# Antibody Fv replacements against the cysteine protease Prp

The binder covers a largely helical surface of Prp, a ribosomal processing cysteine protease from Eubacteriales, along with neighboring loops and strands. All structures and effects described here are computed, and none rests on a binding measurement.

Target sequence: MIDIIFYTKNDKKYSFECSGHAGYSDYGNDIVCSAVSALVINCINSINELTDSKTKLDSDDENGGYLKFEVESALSSDVSILIESLYLGLNEIKKNYNNYIDLHIEEV

Starting Fv: VH: QVKLQQSGAEFVKAGASVKLSCKTSGYEFLASITHWVKQSPGQGLEWIGEIAPLFGRTNYNQKFKGKATLTVDKSSSTAYMHLNSLTSEDSAVYYCTSFFLLIFSWGQGTTVTVSS VL: DIELTQSPLSLPVSLGDQASISCTSSQSLLLEIGLNALHWYLQKPGQSPKLLIYTASNRASGVPDRFSGSGSGTDFTLKISRVEAADLGIYFCSQSFKIPITFGGGTKLEIK

The two are predicted to dock like this:
Amino acid sequence: MIDIIFYTKNDKKYSFECSGHAGYSDYGNDIVCSAVSALVINCINSINELTDSKTKLDSDDENGGYLKFEVESALSSDVSILIESLYLGLNEIKKNYNNYIDLHIEEV
Amino acid sequence: QVKLQQSGAEFVKAGASVKLSCKTSGYEFLASITHWVKQSPGQGLEWIGEIAPLFGRTNYNQKFKGKATLTVDKSSSTAYMHLNSLTSEDSAVYYCTSFFLLIFSWGQGTTVTVSS
Amino acid sequence: DIELTQSPLSLPVSLGDQASISCTSSQSLLLEIGLNALHWYLQKPGQSPKLLIYTASNRASGVPDRFSGSGSGTDFTLKISRVEAADLGIYFCSQSFKIPITFGGGTKLEIK
């Protein structure tokens, strides 16, 4: 299962955190993992290449999947749209594959 | 089409270790799951394990736990397999295969020959 | 571990013949998402395996439509409607339903 948390401040998404954990591995998990990875990478790359925002990416590759992405600068409307687009895509995956992905929002 | 480039043939002595590599393109690497497969003459194909580069998740065939270690280097879009304590039974062709968009794409294979 | 049994082990044909290869799984390969995690490969001498059919019935890119896959659950079939010289080699099925991923023993398609 993939766990995803979006962090909000004043109801605006500025960060997200992804973790996968060891569990049952099957073809459905591989499909969802690949789809989520494509959306996450596209969001991160779009923010970094198409906007002037300062961002931070933390990951741990060794024992369990972990990635945290954060916008450190002021949250522009184009960055906010890109993060919301990621949330929208992940929510659609959750609707069709609810046993493979868990999606949360946390106000800080 | 995902293109996978594997490292060259290895000729090593029993008891040694070897590290095999499998390189792909940047985007496809991060969005794929890399699997490793052993092919021995007369023994067929055996799945060794998998690694998801972005999340770092690994799973191993129990037969290869302790023998094989899977890692990735995201910056070079390269997956690695380390084989330790080699014996003649480890002599085989080792494939990497990438799962991306429902498709398994295979590298050309790396031959490992272990001498006694 | 999920065992895959292929039949026949050797399949001699004449060019232009229809060929049929069976793969039977020790348990169902039908995922909750409605896909069968069963794949078909062709391996020619000195080459890596090449994907022909994924998820039981879908042809990989560049695979001619004389190749077709069918079946669900435990019983799967690969058919070649008109065998060409390029189709000769060893065919095997593979399941990715559950780790460890496993492979069938192979079917050698060869000229009579």
């Amino acid at each position: 299962m993939i766990d995803i948390i979006f962090y909000t401040k004043n109801d605006k998404k500025y960060s997200f955190e992804c973790s996968g954990h060891a569990g049952y591995s099957d073809y459905g998990n591989d499909i969802v993992c690949s789809a989520v990875s494509a959306l996450v990478i596209n969001c991160i790359n779009s923010i970094n290449e198409l906007t002037d925002s300062k961002t931070k990416l933390d990951s741990d590759d060794e024992n369990g999947g972990y990635l945290k992405f954060e916008v450190e600068s002021a949250l522009s409307s184009d960055v906010s749209i890109l993060i919301e687009s990621l949330y929208l895509g992940l929510n659609e995956i959750k609707k069709n594959y609810n046993n493979y992905i868990d999606l949360h929002i946390e106000e800080v | 089409q995902v293109k996978l480039q594997q490292s060259g043939a290895e000729f090593v002595k029993a008891g040694a270790s070897v590290k095999l590599s499998c390189k792909t393109s940047g985007y496809e690497f991060l969005a794929s799951i890399t699997h490793w497969v052993k092919q021995s003459p007369g023994q067929g194909l055996e799945w060794i394990g998998e690694i998801a580069p972005l999340f770092g998740r690994t799973n191993y065939n129990q037969k290869f736990k302790g023998k094989a270690t899977l890692t990735v280097d995201k910056s070079s879009s390269t997956a690695y397999m380390h084989l330790n304590s080699l014996t003649s039974e480890d002599s085989a062709v080792y494939y990497c295969t990438s799962f991306f968009l429902l498709i398994f794409s295979w590298g050309q294979g790396t031959t490992v020959t272990v001498s006694s | 571990d999920i065992e895959l049994t292929q039949s026949p082990l050797s399949l001699p044909v004449s060019l232009g013949d229809q060929a049929s290869i069976s793969c039977t799984s020790s348990q169902s390969l039908l995922l909750e998402i409605g896909l069968n995690a069963l794949h078909w490969y062709l391996q020619k001498p000195g080459q890596s395996p090449k994907l022909l059919i994924y998820t039981a019935s879908n042809r990989a890119s560049g695979v001619p439509d004389r190749f077709s896959g069918s079946g669900s659950g435990t019983d799967f079939t690969l058919k070649i409607s008109r065998v060409e010289a390029a189709d000769l080699g060893i065919y095997f099925c593979s399941q990715s339903f559950k780790i460890p991923i496993t492979f069938g023993g192979g079917t050698k398609l060869e000229i009579k």

Numbering is sequential along each chain. Binder residues are marked VH or VL, and all others belong to the target. Each round is compared with the parent sequence, the best design up to that point.

## Round 1: VH L to G at position 30 and F to G at 55; VL L to Y at 35 and F to P at 97

Predicted affinity is far lower, and no reliable complex emerges. In the parent, VH L30 rests on target I41, and VH F55 in CDR-H2 lies against C18, C33, V36 and S37. Glycine removes both hydrophobic side chains, a plausible cause, although the more peripheral VL replacements may contribute.

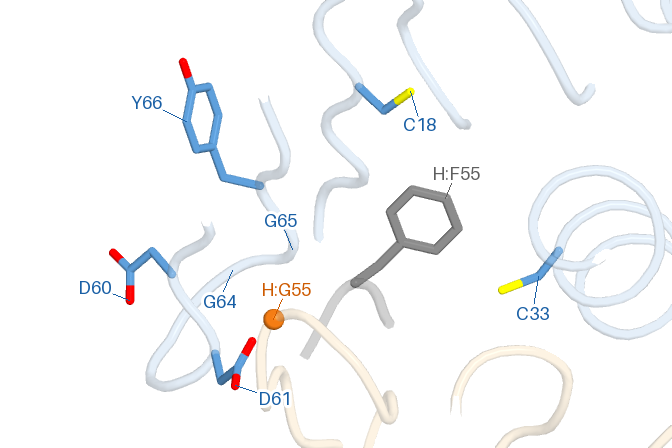
VH F to G at position 55 (old side chain gray, new orange), with target residues including C18, C33 and G65 in blue. Dashes in these pictures mark polar contacts in a single prediction; the text follows the consensus of the predictions, so the two can differ.

## Round 2: VH Y to G at position 27; VL S to N at 96

Predicted affinity is about the same, so the parent stays. VH position 27 loses its contact with target I41. In CDR-L3, VL N96 hydrogen bonds to D30, whereas serine engages target Y27. The pose shifts, and new bonds to N29 and D30 may offset the losses.

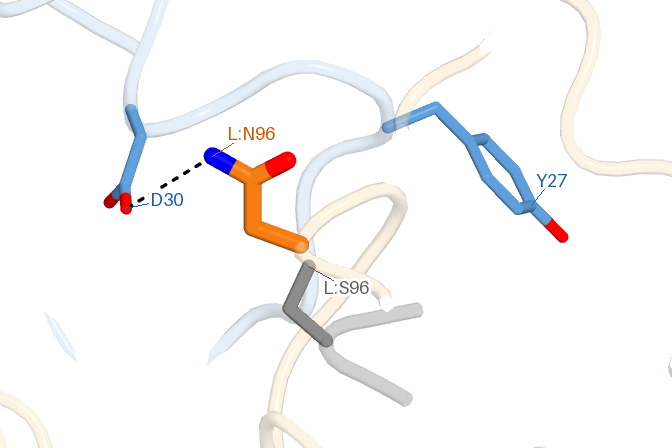
VL S to N at position 96, with target Y27 and D30.

## Round 3: VL L to M at position 35 and I to L at 99

These conservative replacements leave predicted binding essentially unchanged and are not kept. VL M35 only grazes target I31, as leucine does, and VL L99 preserves the contact with S25.

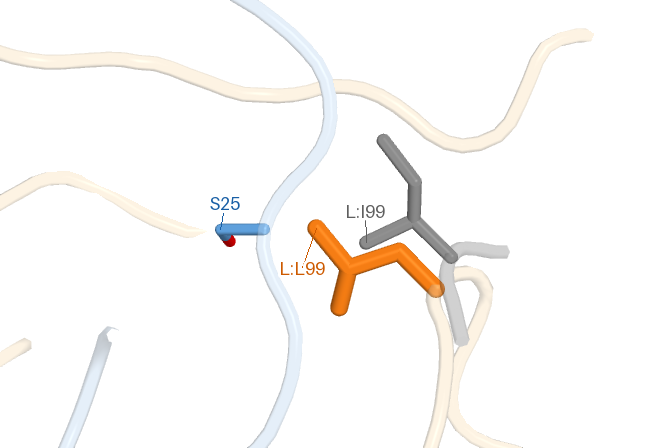
VL I to L at position 99, with target S25.

## Round 4: VH R to S at position 57; VL L to M at 31, S to A at 96 and F to Y at 97

The variant is expected to be a stronger binder and becomes the parent sequence. VL Y97 forms a backbone hydrogen bond with target D26, which phenylalanine only brushes. VL M31 and A96 maintain the contacts with target Y27, while VH S57 replaces a long, loosely engaged arginine in CDR-H2. No single replacement can be credited.

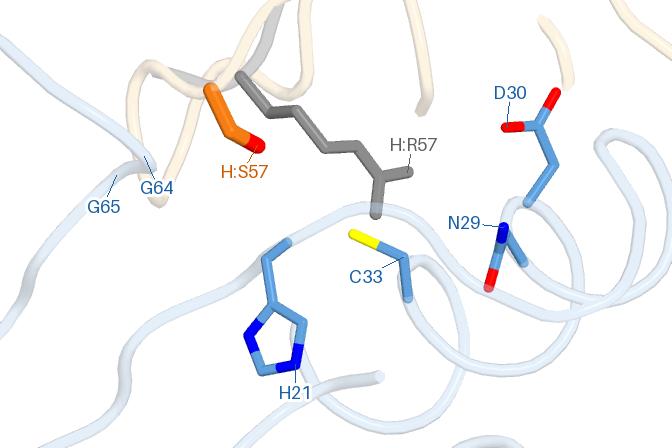
VH R to S at position 57, with target H21, N29, D30, C33, G64 and G65.

## Round 5: VH L to I at position 102; VL M to W at 31

This pair is predicted to impair binding and is dropped. VL W31 in CDR-L1 reaches beyond target Y27 to G28 and Y100. However, VH I102 in CDR-H3 loses leucine's close contact with Y27 and I31, and VL A96 loses its backbone bond to Y27. The wider reach may come at the cost of the fit around this tyrosine.

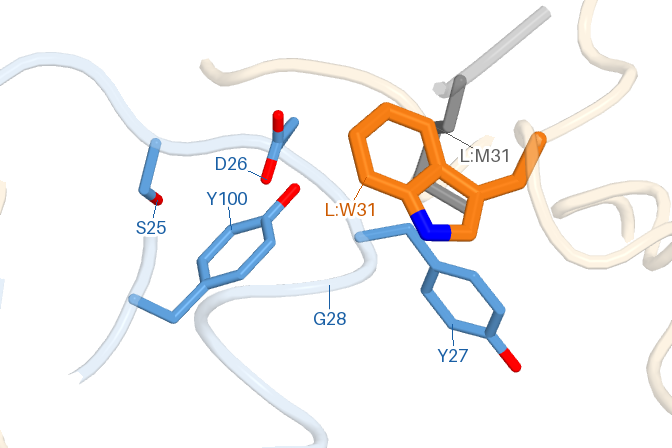
VL M to W at position 31, with target S25, D26, Y27, G28 and Y100.

## Round 6: VL M to L at position 31 and A to S at 96

Restoring these starting residues is expected to reduce affinity, so the parent stands. VL L31 still touches target Y27, while VL S96 keeps the backbone bond but no longer packs against it. Methionine, alanine or both probably fit this tyrosine better.

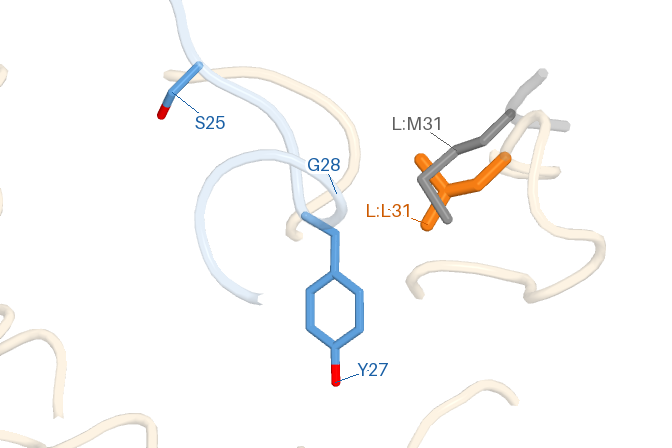
VL M to L at position 31, with target S25, Y27 and G28.

## Round 7: VH E to R at position 50

Predicted affinity is lower, and glutamate is retained. VH E50 in CDR-H2 sits near the like charges of target D26 and D30, and arginine makes a salt bridge with D30. That apparent gain does not explain the result, though the bulkier side chain may be hard to accommodate.

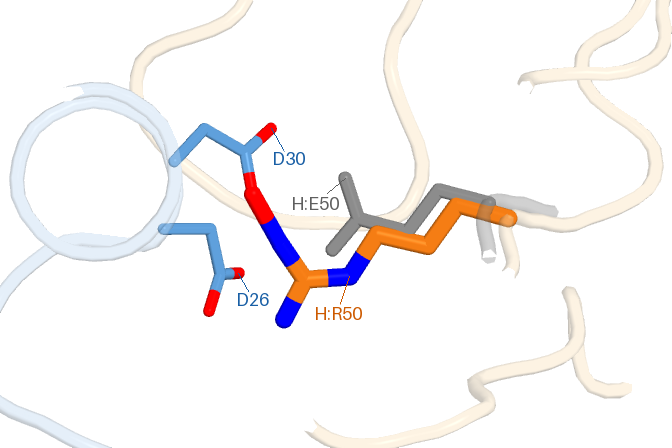
VH E to R at position 50, with target D26 and D30.

## Round 8: VH A to V at position 52; VL A to P at 37

Binding is predicted to be similar, and neither replacement is adopted. VH V52 moves into closer contact with target C33, but VH I33 and F55 lose theirs, suggesting an even trade. VL P37 meets target Y27 as alanine does.

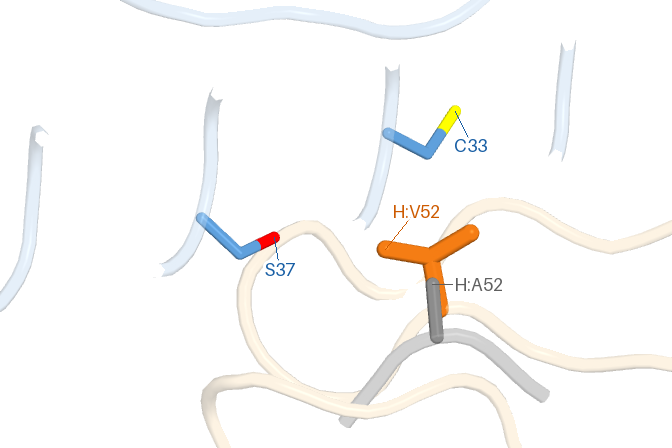
VH A to V at position 52, with target C33 and S37.

## Round 9: VH L to R at position 54

This variant is expected to be a much weaker binder, with no dependable pose, and is discarded. VH L54 in CDR-H2 nestles among target S37, V40, I41 and L67. This mostly nonpolar patch probably cannot accommodate a long, charged side chain.

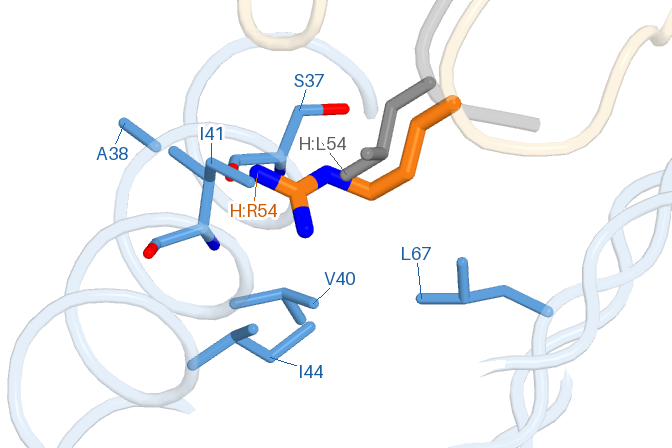
VH L to R at position 54, with target S37, V40, I41 and L67 among the residues drawn.

## Round 10: VH Y to F at position 27 and L to N at 54

The pair is expected to reduce affinity, leaving the parent in place. VH F27 adds target A38 to its I41 contact. VH N54 makes backbone bonds with G65 and Y66 but gives up S37, V40 and I41, again suggesting that this patch prefers leucine.

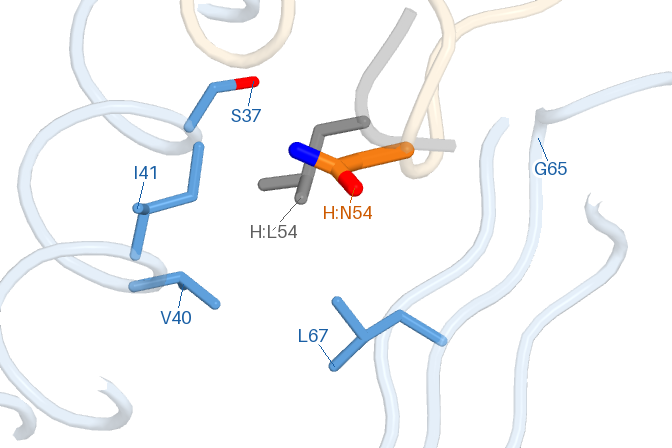
VH L to N at position 54, with target S37, V40, I41, G65 and L67.

## Round 11: VH G to V at position 56 and I to P at 103

Predicted affinity is higher, and both replacements enter the parent sequence. VH V56 in CDR-H2 reaches target I2 and C33, whereas glycine only skims G65. VH P103 in CDR-H3 meets target Y27, where isoleucine has no stable contact. VH F55 also shifts from C33 toward I2 and S19. Added nonpolar contact at either site could account for the gain.

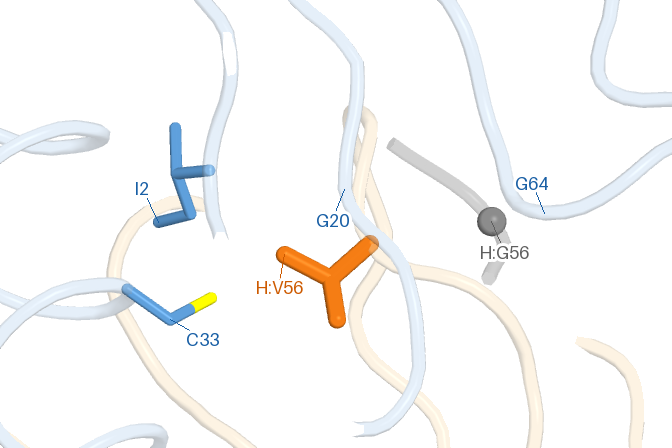
VH G to V at position 56, with target I2, G20, C33 and G64.

## Round 12: VH L to A at position 30, E to D at 50 and V to S at 56; VL T to N at 55

This set is predicted to impair binding severely and is rejected. VH S56 loses target I2 and C33, and VH F55 loses its backbone bond with G20. VH A30 still touches I41, VH D50 remains near like charges, and VL N55 adds a hydrogen bond to target Y27. A loosened CDR-H2 is a likely contributor.

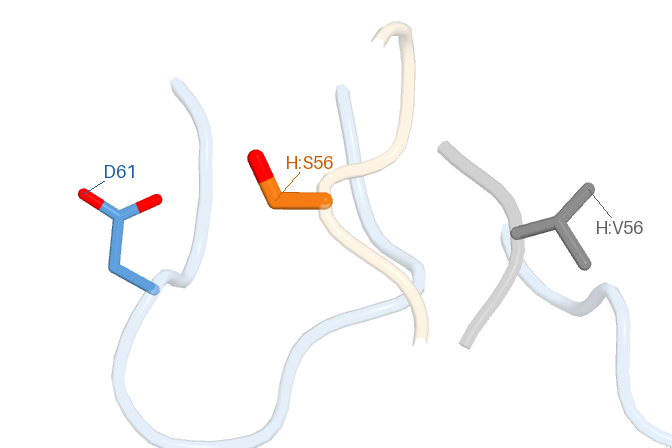
VH V to S at position 56, with target D61.

## Round 13: VH F to N at position 55, F to L at 99 and L to G at 101; VL Y to T at 54

Predicted affinity is much lower, no trustworthy pose is found, and the parent remains. The replacements remove the VH F55 ring from target I2, C18 and V36, the VH F99 ring from Y27, D30 and I31, and the VH L101 side chain from S34. VL Y54 is only marginally involved. The combined loss of hydrophobic bulk is the probable cause.

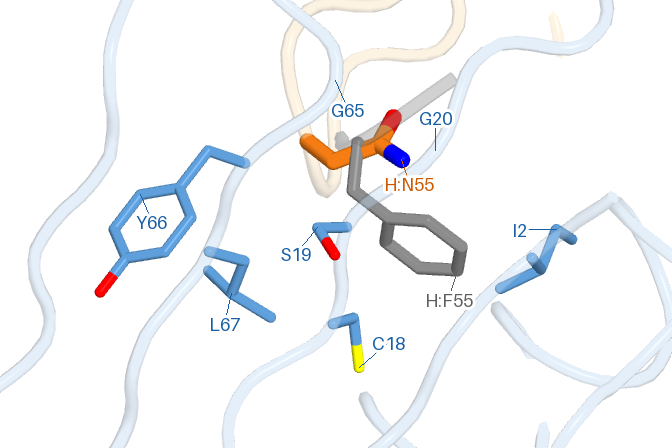
VH F to N at position 55, with target I2, C18, G20 and L67 among the residues drawn.

## Round 14: VH F to Y at position 55

The tyrosine variant is expected to be a weaker binder and is set aside. Its ring lies against target C33, G65 and Y66, away from I2, C18 and V36. Backbone bonds from VH positions 55 and 57 to G20 disappear, while others form with G65 and Y66. The site apparently has little tolerance for an added hydroxyl.

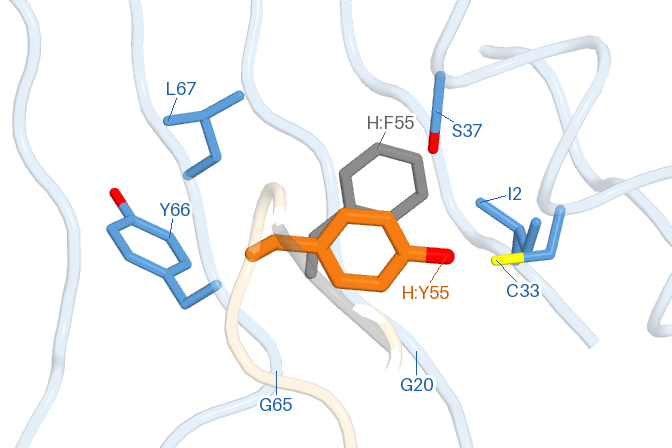
VH F to Y at position 55, with target I2, G20, C33, G65 and Y66 among the residues drawn.

## Round 15: VH L to Q at position 102

This replacement is expected to enhance affinity and is carried forward. In the current parent, VH L102 no longer contacts the target consistently, and neither does glutamine. VH V56 gains a contact with G20, but the effect has no direct explanation at the interface.

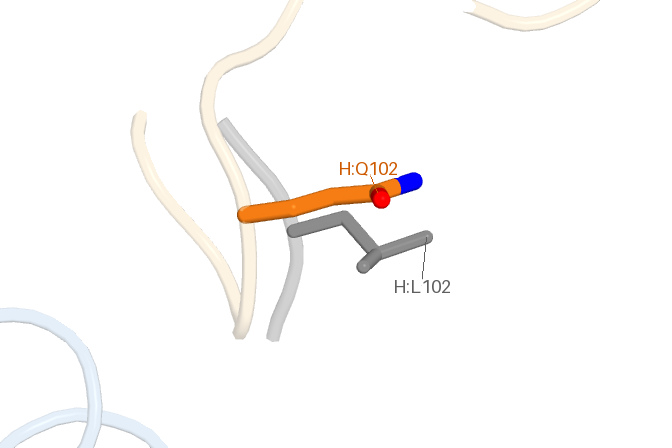
VH L to Q at position 102, with no target residue close enough to draw.

## Round 16: VH L to F at position 54; VL E to G at 32

Predicted affinity is lower, so the parent is kept. VH F54 adds target V40 to leucine's contacts, but neighboring VH F55 loses I2, S19 and its bond with G20. VL G32 forfeits glutamate's hydrogen bond to N99. Crowding in CDR-H2, the missing bond or both may be responsible.

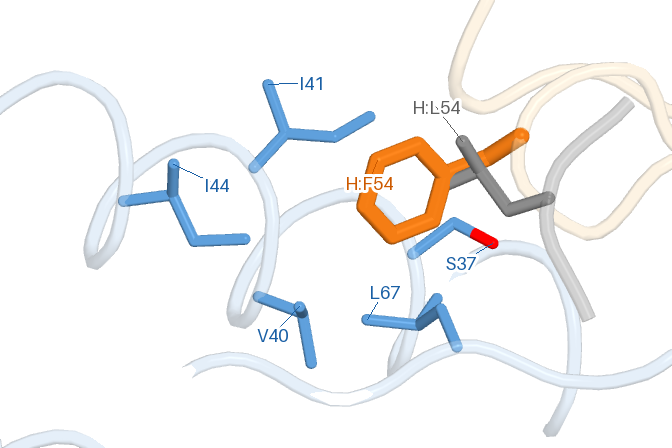
VH L to F at position 54, with target S37, V40, I41, I44 and L67.

## Round 17: VH E to L at position 28 and F to D at 104

The pair is predicted to improve binding and joins the parent sequence. Neither position, in CDR-H1 and CDR-H3 respectively, holds a stable target contact before or after. VL A37 gains contact with target Y27, but any mechanism appears indirect.

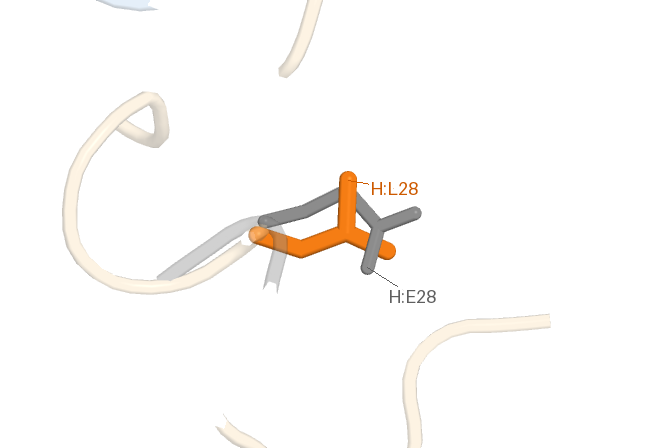
VH E to L at position 28, with no target residue close enough to draw.

## Round 18: VH V to G at position 56; VL Y to L at 97

These replacements are expected to reduce affinity and are not adopted. VH G56 loses target I2, G20 and C33, and VH F55 again loses its G20 bond. VL L97 keeps the backbone bond to D26 but not the bond to S25. As with serine in round 12, valine's nonpolar bulk seems to be missed, although the VL replacement may share the blame.

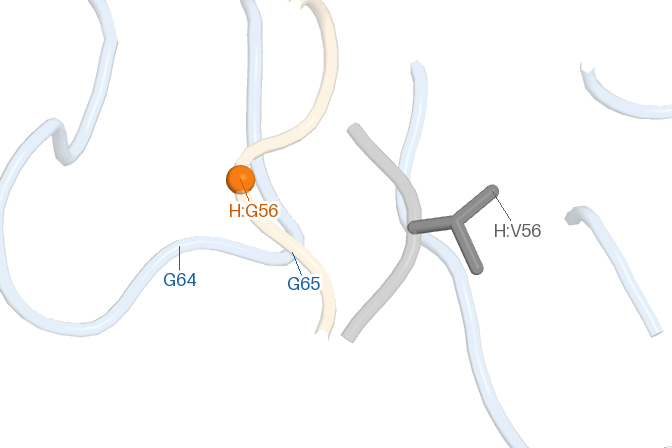
VH V to G at position 56, with target G64 and G65.

## The resulting design

The best design is the round 17 variant, which combines the replacements from rounds 4, 11, 15 and 17. It has a confidently modelled interface and is expected to be a far stronger binder than the starting Fv.

Final Fv: VH: QVKLQQSGAEFVKAGASVKLSCKTSGYLFLASITHWVKQSPGQGLEWIGEIAPLFVSTNYNQKFKGKATLTVDKSSSTAYMHLNSLTSEDSAVYYCTSFFLQPDSWGQGTTVTVSS VL: DIELTQSPLSLPVSLGDQASISCTSSQSLLMEIGLNALHWYLQKPGQSPKLLIYTASNRASGVPDRFSGSGSGTDFTLKISRVEAADLGIYFCSQAYKIPITFGGGTKLEIK

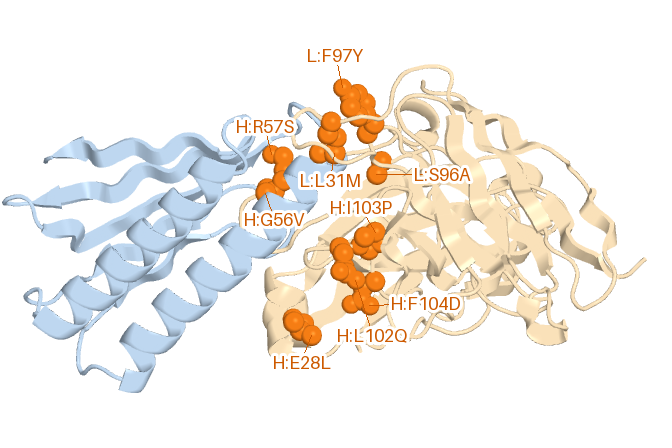
The final complex, with the target pale blue, the binder pale orange and side chains that differ from the start as orange spheres.

## What the target wants from a binder

The predictions favor a closely fitted, hydrophobic CDR-H2 tip: leucine at VH 54 against target I41 and L67, phenylalanine at VH 55 against I2, C18 and V36, and valine at VH 56 against I2 and C33. Backbone bonds from VH F55 and S57 to G20 accompany this arrangement.

They also favor enclosing target Y27 with nonpolar side chains, including VH F99 and P103 and VL M31 and A96, with VL Y97 bonding to S25 and D26. The evidence here comes from combined replacements. Away from direct contact, glutamine is favored over leucine at VH 102, as is the pairing of VH L28 and D104.

The models argue against charged, polar or bulkier residues at VH 54, glycine, asparagine or tyrosine at VH 55, and glycine or serine at VH 56. Arginine at VH 50 is also disfavored, showing that a new salt bridge need not raise predicted affinity.